# A nanobody against a Bathyarchaeota PIN domain protein

The target was a PIN domain-containing protein from a Candidatus Bathyarchaeota archaeon.

Target sequence: MSYVFDSSSILEALSRGVVRALSGQYTVELARFELNNILWKRRTLLKDIGDEELTRLAKVLKRVLDLMNVVNIRCHEEAVLDVAWRLNLTFYDASYVYVAREKGLPLVTEDRKLKLRADGYVEVLSLDDLL

Starting nanobody (VHH): QVQLQESGGGLVQPGGSLRLSCAASGRTDDLYVMGWFRQAPGKGREFVASINGLVGKTDYTDSVKGRFTISRDNAKNTMYLQMNNLKPEDTATYYCARKSVFRPGNSEGAYDHWGQGTQVTVSS

Co-folded model of the target and the binder:
């Protein structure tokens, strides 16, 4: 069974050490930006990691994303906007929902607001539901 | 599963020293942070020190800076806490803990694997 993971569910899988569950699964190109921005915030705002840690963790994120099917929404922006408008989501969250809907796959997220707004339009699961 | 076993606790006079050890078994990659917490009777667990396996970066609570030193032996998958110039307020059960490097912060809730604890008593 295949799934679409958002950045929150990818981060949770990393945090639990269950990255094998991500191999061959789908995500959206936006996840690259969201996950790396989390690392940037830790280095720059929280200051709880240094430059060497930042570099090594970024390489881990790259390797994980290289094992996934990373989808872009190029040429589908209007359809993503329709999803965002219909479900009262940001364009960012709607990109994951759109891809899940178009592939007929469940969306895996840890974001409760996203689950509430997208459930019924696509099947929405947490990482706990898969494990 | 990760299992953590503390050792090295005991009774010591004020000004004395102890060295705590935490042996970890199971998953051995460098993507974890190891930490020490302590709990005095009737109080919550408080963060003492941490060391990450990735680059060896350390962090300490203010009350132990300059007195405690955390270190790690990667070959033995063992973490140490050298406690010098011990004070009565250091009396507590000391717990070894582990979290993913992907979880920020040193709150108790960030750590997902815990040892059984070892007692440190500083008393004259």
């Amino acid at each position: 069974m295949s799934y679409v993971f958002d950045s929150s569910s990818i981060l949770e899988a990393l945090s639990r050490g269950v990255v094998r569950a991500l191999s061959g699964q789908y995500t959206v190109e936006l996840a690259r930006f969201e996950l790396n921005n989390i690392l940037w915030k830790r280095r720059t705002l929280l200051k709880d990691i240094g430059d060497e840690e930042l570099t090594r963790l970024a390489k881990v994120l790259k390797r994980v994303l290289d094992l996934m099917n990373v989808v872009n929404i190029r040429c589908h922006e209007e359809a993503v906007l329709d999803v965002a408008w219909r479900l009262n989501l940001t364009f960012y969250d709607a990109s994951y929902v759109y891809v899940a809907r178009e592939k007929g796959l469940p969306l895996v997220t840890e974001d409760r607001k996203l689950k509430l707004r997208a459930d019924g339009y696509v099947e929405v699961l947490s990482l706990d539901d898969l494990l | 599963q990760v299992q953590l076993q503390e050792s090295g606790g005991g009774l010591v006079q004020p000004g004395g020293s102890l060295r705590l050890s935490c042996a970890a078994s199971g998953r051995t990659d460098d993507l974890y942070v190891m930490g020490w917490f302590r709990q005095a009777p009737g109080k919550g667990r408080e963060f003492v020190a941490s060391i990450n396996g990735l680059v060896g970066k350390t962090d300490y609570t203010d009350s132990v800076k300059g007195r405690f030193t955390i270190s790690r032996d990667n070959a033995k998958n063992t973490m140490y806490l050298q406690m010098n110039n011990l004070k009565p307020e250091d009396t507590a059960t000391y717990y070894c803990a582990r979290k993913s490097v992907f979880r920020p912060g040193n709150s108790e809730g960030a750590y997902d694997h815990w040892g059984q604890g070892t007692q440190v008593t500083v008393s004259s």

All structures and outcomes here are computed, so they describe predicted interface quality and were never checked by experiment.

## CDR3 and the target's hydrophobic patch

The first variant was L31V+K57Y+F102T (numbered sequentially along the chain), and its predicted effect was strongly negative relative to the parent, meaning the best design so far. The parent's F102, in CDR3, sat against target L11, L14, L57 and V60. Binder L31 in CDR1 also touched V60, and binder K57 in CDR2 lay against target E53. The variant had no reliable docking position. Small, polar threonine would cover that hydrophobic patch poorly, a plausible cause, although the other mutations may have contributed.

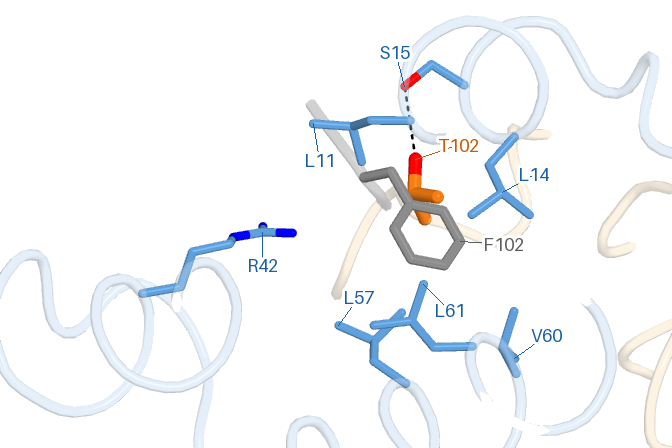
F102T beside target L11, L14, L57 and V60, with the old side chain in gray, the new one in orange and target residues in blue. The close-ups each come from a single predicted structure, whose polar contacts are dashed; a bond that most other predictions lack is treated as absent in the text.

L31V+P104Y+G105I was predicted to be severely damaging, and no convincing complex emerged. In the parent's CDR3, P104 rested on target R42 and the G105 backbone hydrogen-bonded to target D48. Replacing proline and glycine together changes which shapes a loop can adopt, so CDR3 may have shifted. The shortened residue 31 was also a suspect.

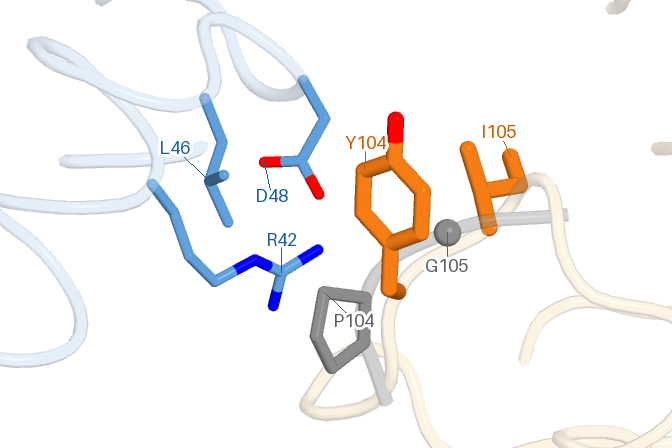
P104Y and G105I with target R42, L46 and D48.

For L31Y+L54H+S100R+G105L, the predicted effect was again strongly negative. Binder L54 in CDR2 had lain across target E53, R56 and L57, with a backbone hydrogen bond to R56, while binder S100 sat against target S15. The variant could not be placed with confidence. Added bulk at binder positions 31, 100 and 105 could have crowded the interface.

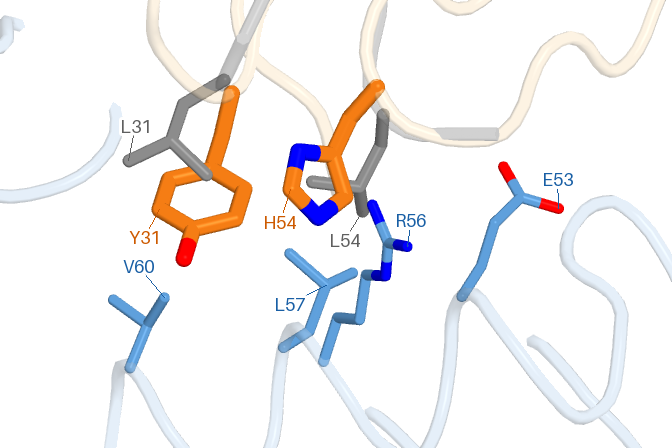
L54H and L31Y, overlaid on the parent's pose, near target E53, R56, L57 and V60.

Y32L+V101T+F102W was predicted to be highly damaging, leaving the starting design as the parent. Binder Y32 had only grazed target G17, V101 had made a backbone hydrogen bond to target R42, and F102 had occupied the hydrophobic patch. Threonine keeps valine's shape but adds a hydroxyl, which can be costly to bury. With no dependable model of the complex, the three mutations could not be told apart.

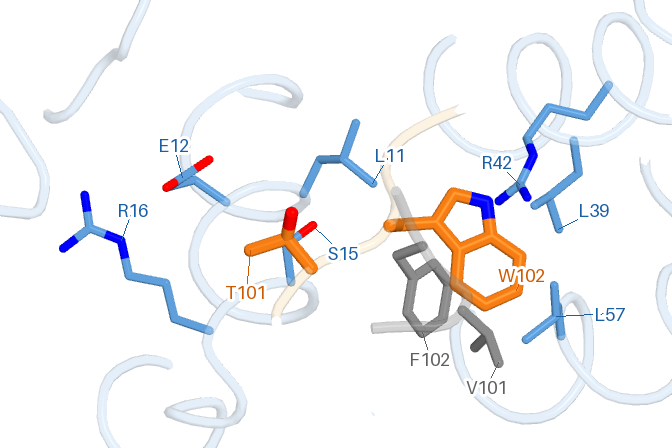
F102W and V101T, overlaid on the parent's pose, among target L11, S15, L39, R42 and L57.

D30S+G53S+F102W had a positive predicted effect and became the new parent. Binder W102 kept phenylalanine's contacts with target L11, L14, L57 and V60 and also reached S15 and L61, while binder R103 stopped packing against S15. Neither position 30 nor 53 of the binder made steady contact, before or after. The larger ring probably filled the patch better, though the serines could have helped indirectly. Tryptophan evidently could fit, which shifted suspicion for the previous result toward Y32L or V101T.

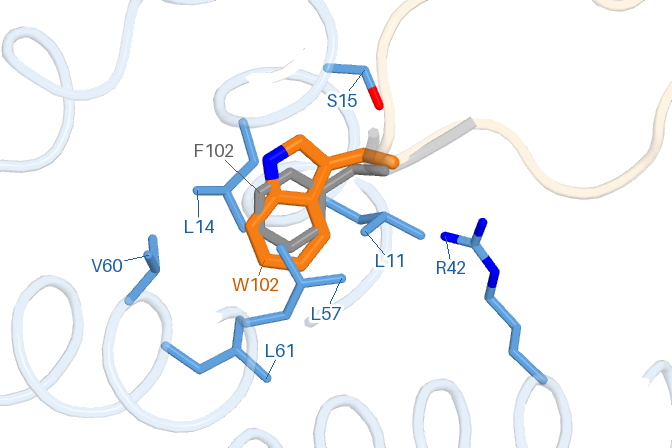
F102W against target L11, L14, S15, L57, V60 and L61.

## CDR2 and CDR3 on the charged rim

With N52R+S100K+V101R+W102K, the predicted effect was heavily negative, and the docking became uncertain. The parent's N52 had hydrogen-bonded to target E53, and its residues 100 to 102 had met target S15, R42 and the hydrophobic patch. The variant brought positive charges to a surface that already carried R16, R42 and R56. Lysine in place of the well-packed tryptophan looked especially unsuitable.

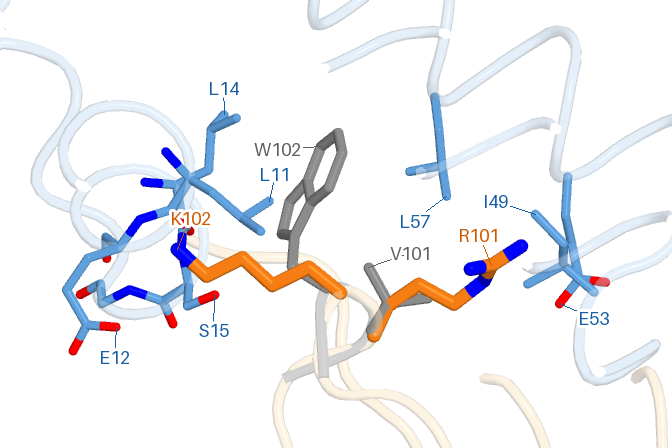
W102K and V101R, overlaid on the parent's pose, near target L11, L14, I49, E53 and L57.

D29T+V55M+S100P+G105N was predicted to be very damaging and gave no trustworthy pose. In the parent, D29 brushed target G17 and V55 lay against target E52 and E53, while S100 and G105 met target S15 and D48. Adding a proline and removing a glycine may have distorted CDR3, but the contacts did not identify a cause.

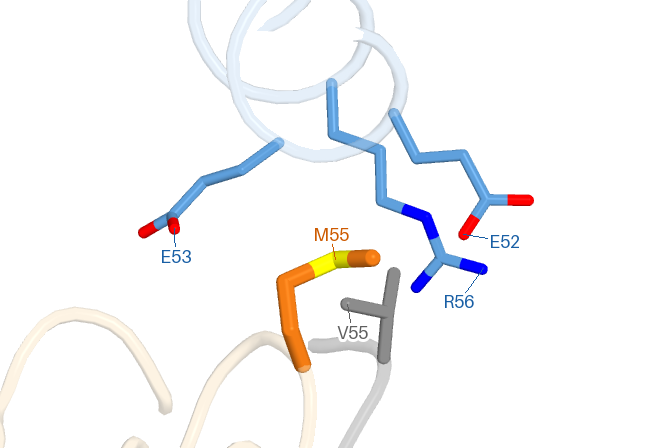
V55M next to target E52, E53 and R56.

The predicted effect of D29T+S100Y+W102Y+P104E was strongly negative as well. Tyrosine kept an aromatic ring at binder position 102 but brought a hydroxyl to the leucine-rich patch, and another tyrosine replaced the small serine beside target S15. Glutamate at 104 might in principle have paired with target R42, where proline had rested, but no reliable complex supported that idea.

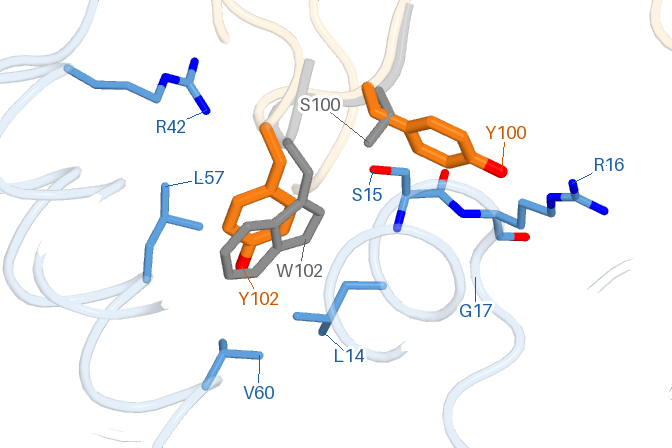
W102Y and S100Y, overlaid on the parent's pose, near target L14, S15, R16, L57 and V60.

N52K+L54I+W102M was predicted to be severely damaging, with no well-defined binding mode. It replaced the asparagine bonded to target E53, reshaped the leucine lying on target E53, R56 and L57, and removed the ring from the patch. Methionine is hydrophobic but lacks tryptophan's broad, rigid face, so greasiness alone may not have been enough.

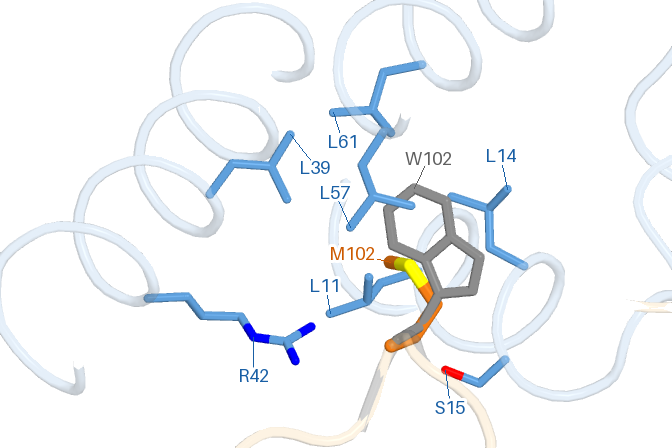
W102M, overlaid on the parent's pose, among target L11, L14, L57 and L61.

## Around target R42, I49 and R56

L54H+V101I+P104F+G105D had a negative predicted effect and was not kept. Binder H54 packed against and hydrogen-bonded to target R56, but lost leucine's contacts with target E53 and L57. Binder D105 lost glycine's bond to target D48, perhaps because the two acids repelled each other. Binder K57 moved from target E53 to K47 and D48.

There were gains too. Binder I101 kept the backbone bond to target R42 and reached target L57, F104 touched target I38 as well as R42, and R103 returned to target S15. The losses at 54 and 105 may have outweighed these.

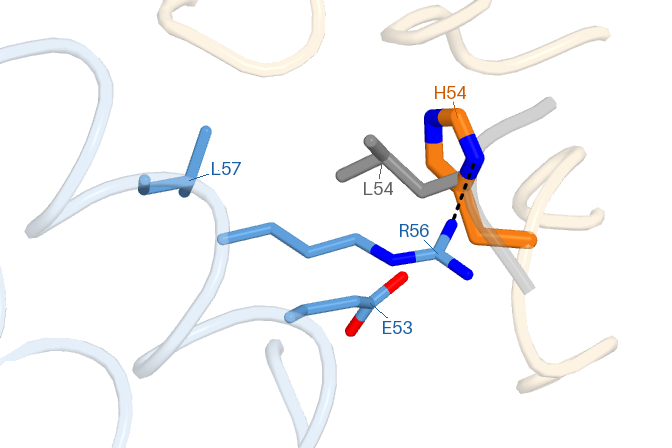
L54H beside target E53, R56 and L57.

L54D+K57P+V101I+P104A was predicted to be advantageous, and all four mutations passed into the next parent. Binder I101 retained the backbone bond to target R42 and added packing against target I49 and L57. Binder P57 met I49 too, whereas lysine had lain on target E53. A104 stayed against R42, as proline had.

Elsewhere, binder N52 gained a hydrogen bond to the backbone of target D48 and packing against E53, and binder L31 reached target R56. Meanwhile, binder D54 made no steady contact and V55 left target E52 and E53. CDR2 seemed to have traded packing along that helix for a hold on the loop containing I49, a better partner for nonpolar side chains than the glutamates.

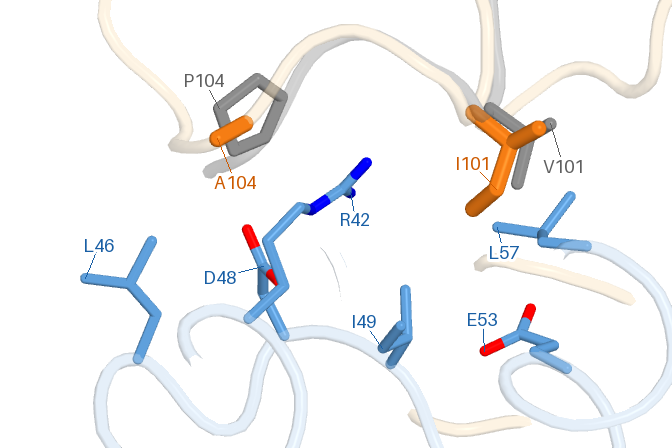
V101I and P104A with target R42, D48, I49 and L57.

For T28N+Y32D+A104I, the predicted effect was positive, making this variant the parent. Binder positions 28 and 32 made no steady contact before or after. I104 lay against target R42 as alanine had, possibly covering more of the arginine's nonpolar stem. Binder P57 gained contact with target D48, and binder K99 no longer sat near the like-charged R42. However, the backbone hydrogen bonds from binder W102 to R42 and from G105 to D48 disappeared. Relief of charge repulsion may have helped, but the contacts explained the gain only partly.

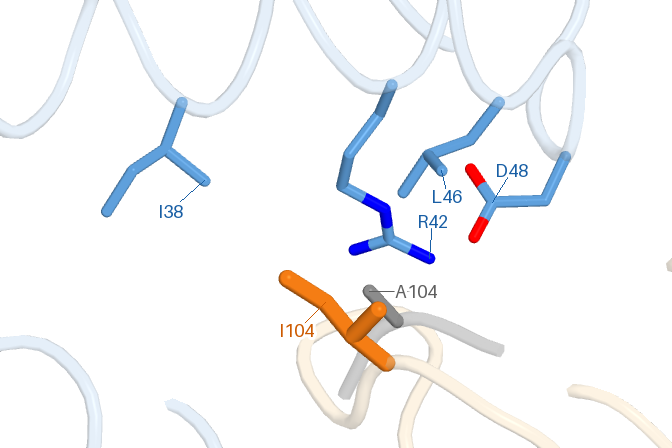
A104I near target I38, R42, L46 and D48.

## The CDR3 core and its neighbors

P57E+I101L+R103S was predicted to be highly damaging, and the nanobody no longer docked convincingly. The parent's R103 had formed a salt bridge with target E12 and touched S15, despite lying near target R16. Serine could not supply that bridge. Glutamate at binder position 57 put an acid where proline had met target D48 and I49, and leucine changed the branching of the side chain on target I49 and L57. Any of these could have been responsible.

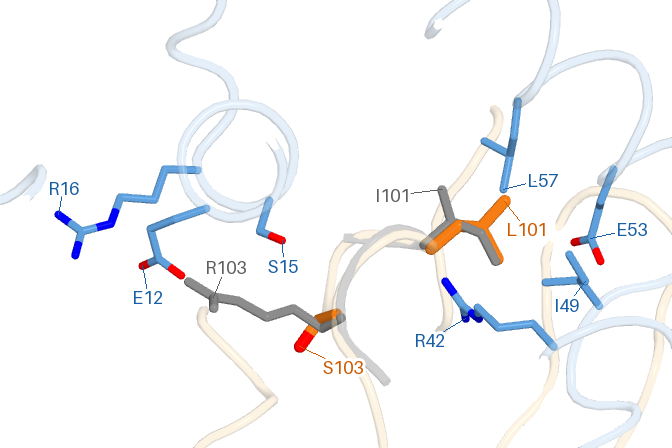
I101L and R103S, overlaid on the parent's pose, near target E12, S15, R42, I49 and L57.

D32Y+D54L+I101P+W102F had a strongly negative predicted effect and yielded no credible pose. Three of these mutations restored starting residues, giving up the larger ring at 102 and a salt bridge that binder D54 by then made with target R56. The starting design had docked with those residues, so I101P was the leading suspect. Proline lacks a backbone NH and restricts the loop just where it had bonded to target R42.

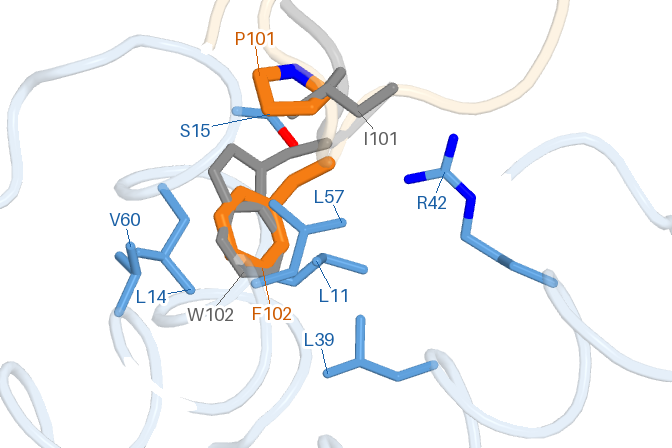
W102F and I101P among target L11, L14, R42, L57 and V60.

G56Y+I101V+I104L was predicted to be severely damaging, and the parent stayed. Binder V101 kept the bond to target R42 and the contact with target L57 but no longer reached I49. Binder P57 also lost I49, along with D48. Binder Y56 only skimmed target K47, where glycine had skimmed E53, and L104 still lay on R42. Binder D54 gained a hydrogen bond to the backbone of target E53 but came close to its negative charge. Losing the hold on I49 was a likely cause, whether through the shorter valine or a CDR2 reshaped by tyrosine.

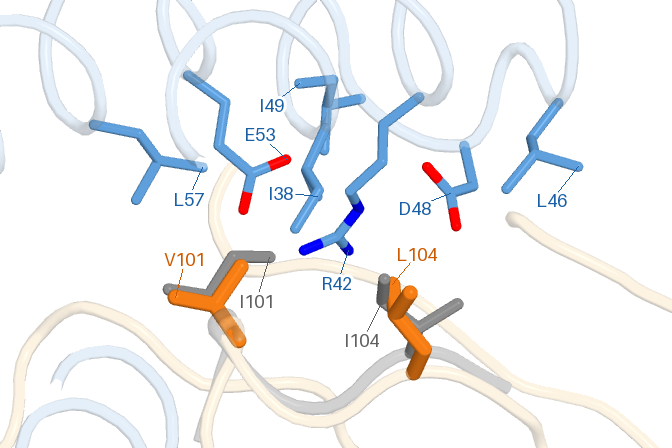
I101V and I104L with target I38, R42, I49 and L57.

## The whole interface

The best design carried T28N+D30S+Y32D+G53S+L54D+K57P+V101I+F102W+P104I. Its interface was predicted with confidence, and it was computed to be far better than the start.

Final nanobody: QVQLQESGGGLVQPGGSLRLSCAASGRNDSLDVMGWFRQAPGKGREFVASINSDVGPTDYTDSVKGRFTISRDNAKNTMYLQMNNLKPEDTATYYCARKSIWRIGNSEGAYDHWGQGTQVTVSS

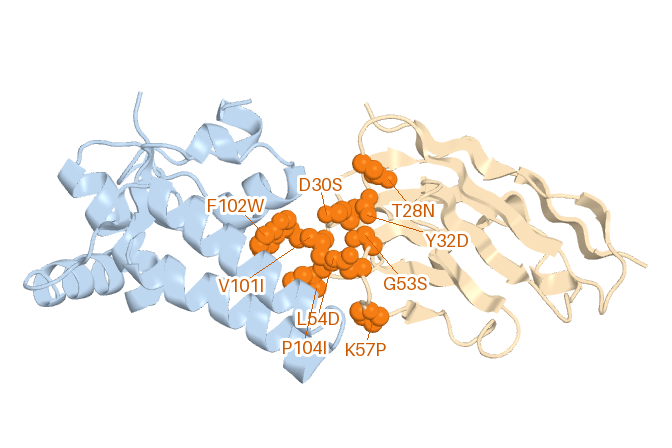
The final complex, with the target in pale blue, the binder in pale orange and side chains that differ from the start as orange spheres.

Mutations always came in groups, so the preferences at single positions are inferences. In CDR3, the predictions favor a large aromatic residue at 102, preferably tryptophan, on the target patch of L11, L14, L57, V60 and L61. They favor isoleucine at 101, packing against target I49 and L57 while its backbone bonds to R42. The best design also kept a small serine at 100 beside target S15 and arginine at 103 paired with target E12, with isoleucine at 104 resting on R42.

In CDR2, the predictions favor asparagine at 52 bonding to target D48 and E53, aspartate at 54 facing target R56, and proline at 57 against target D48 and I49. Binder L31 adds packing on R56 from CDR1.

The changes to avoid, based on the variants that fared worse, are small or charged residues at 102, polar residues or proline at 101, bulk at 100, long basic side chains at 52, replacement of G105, and anything that pulls the binder away from target I49.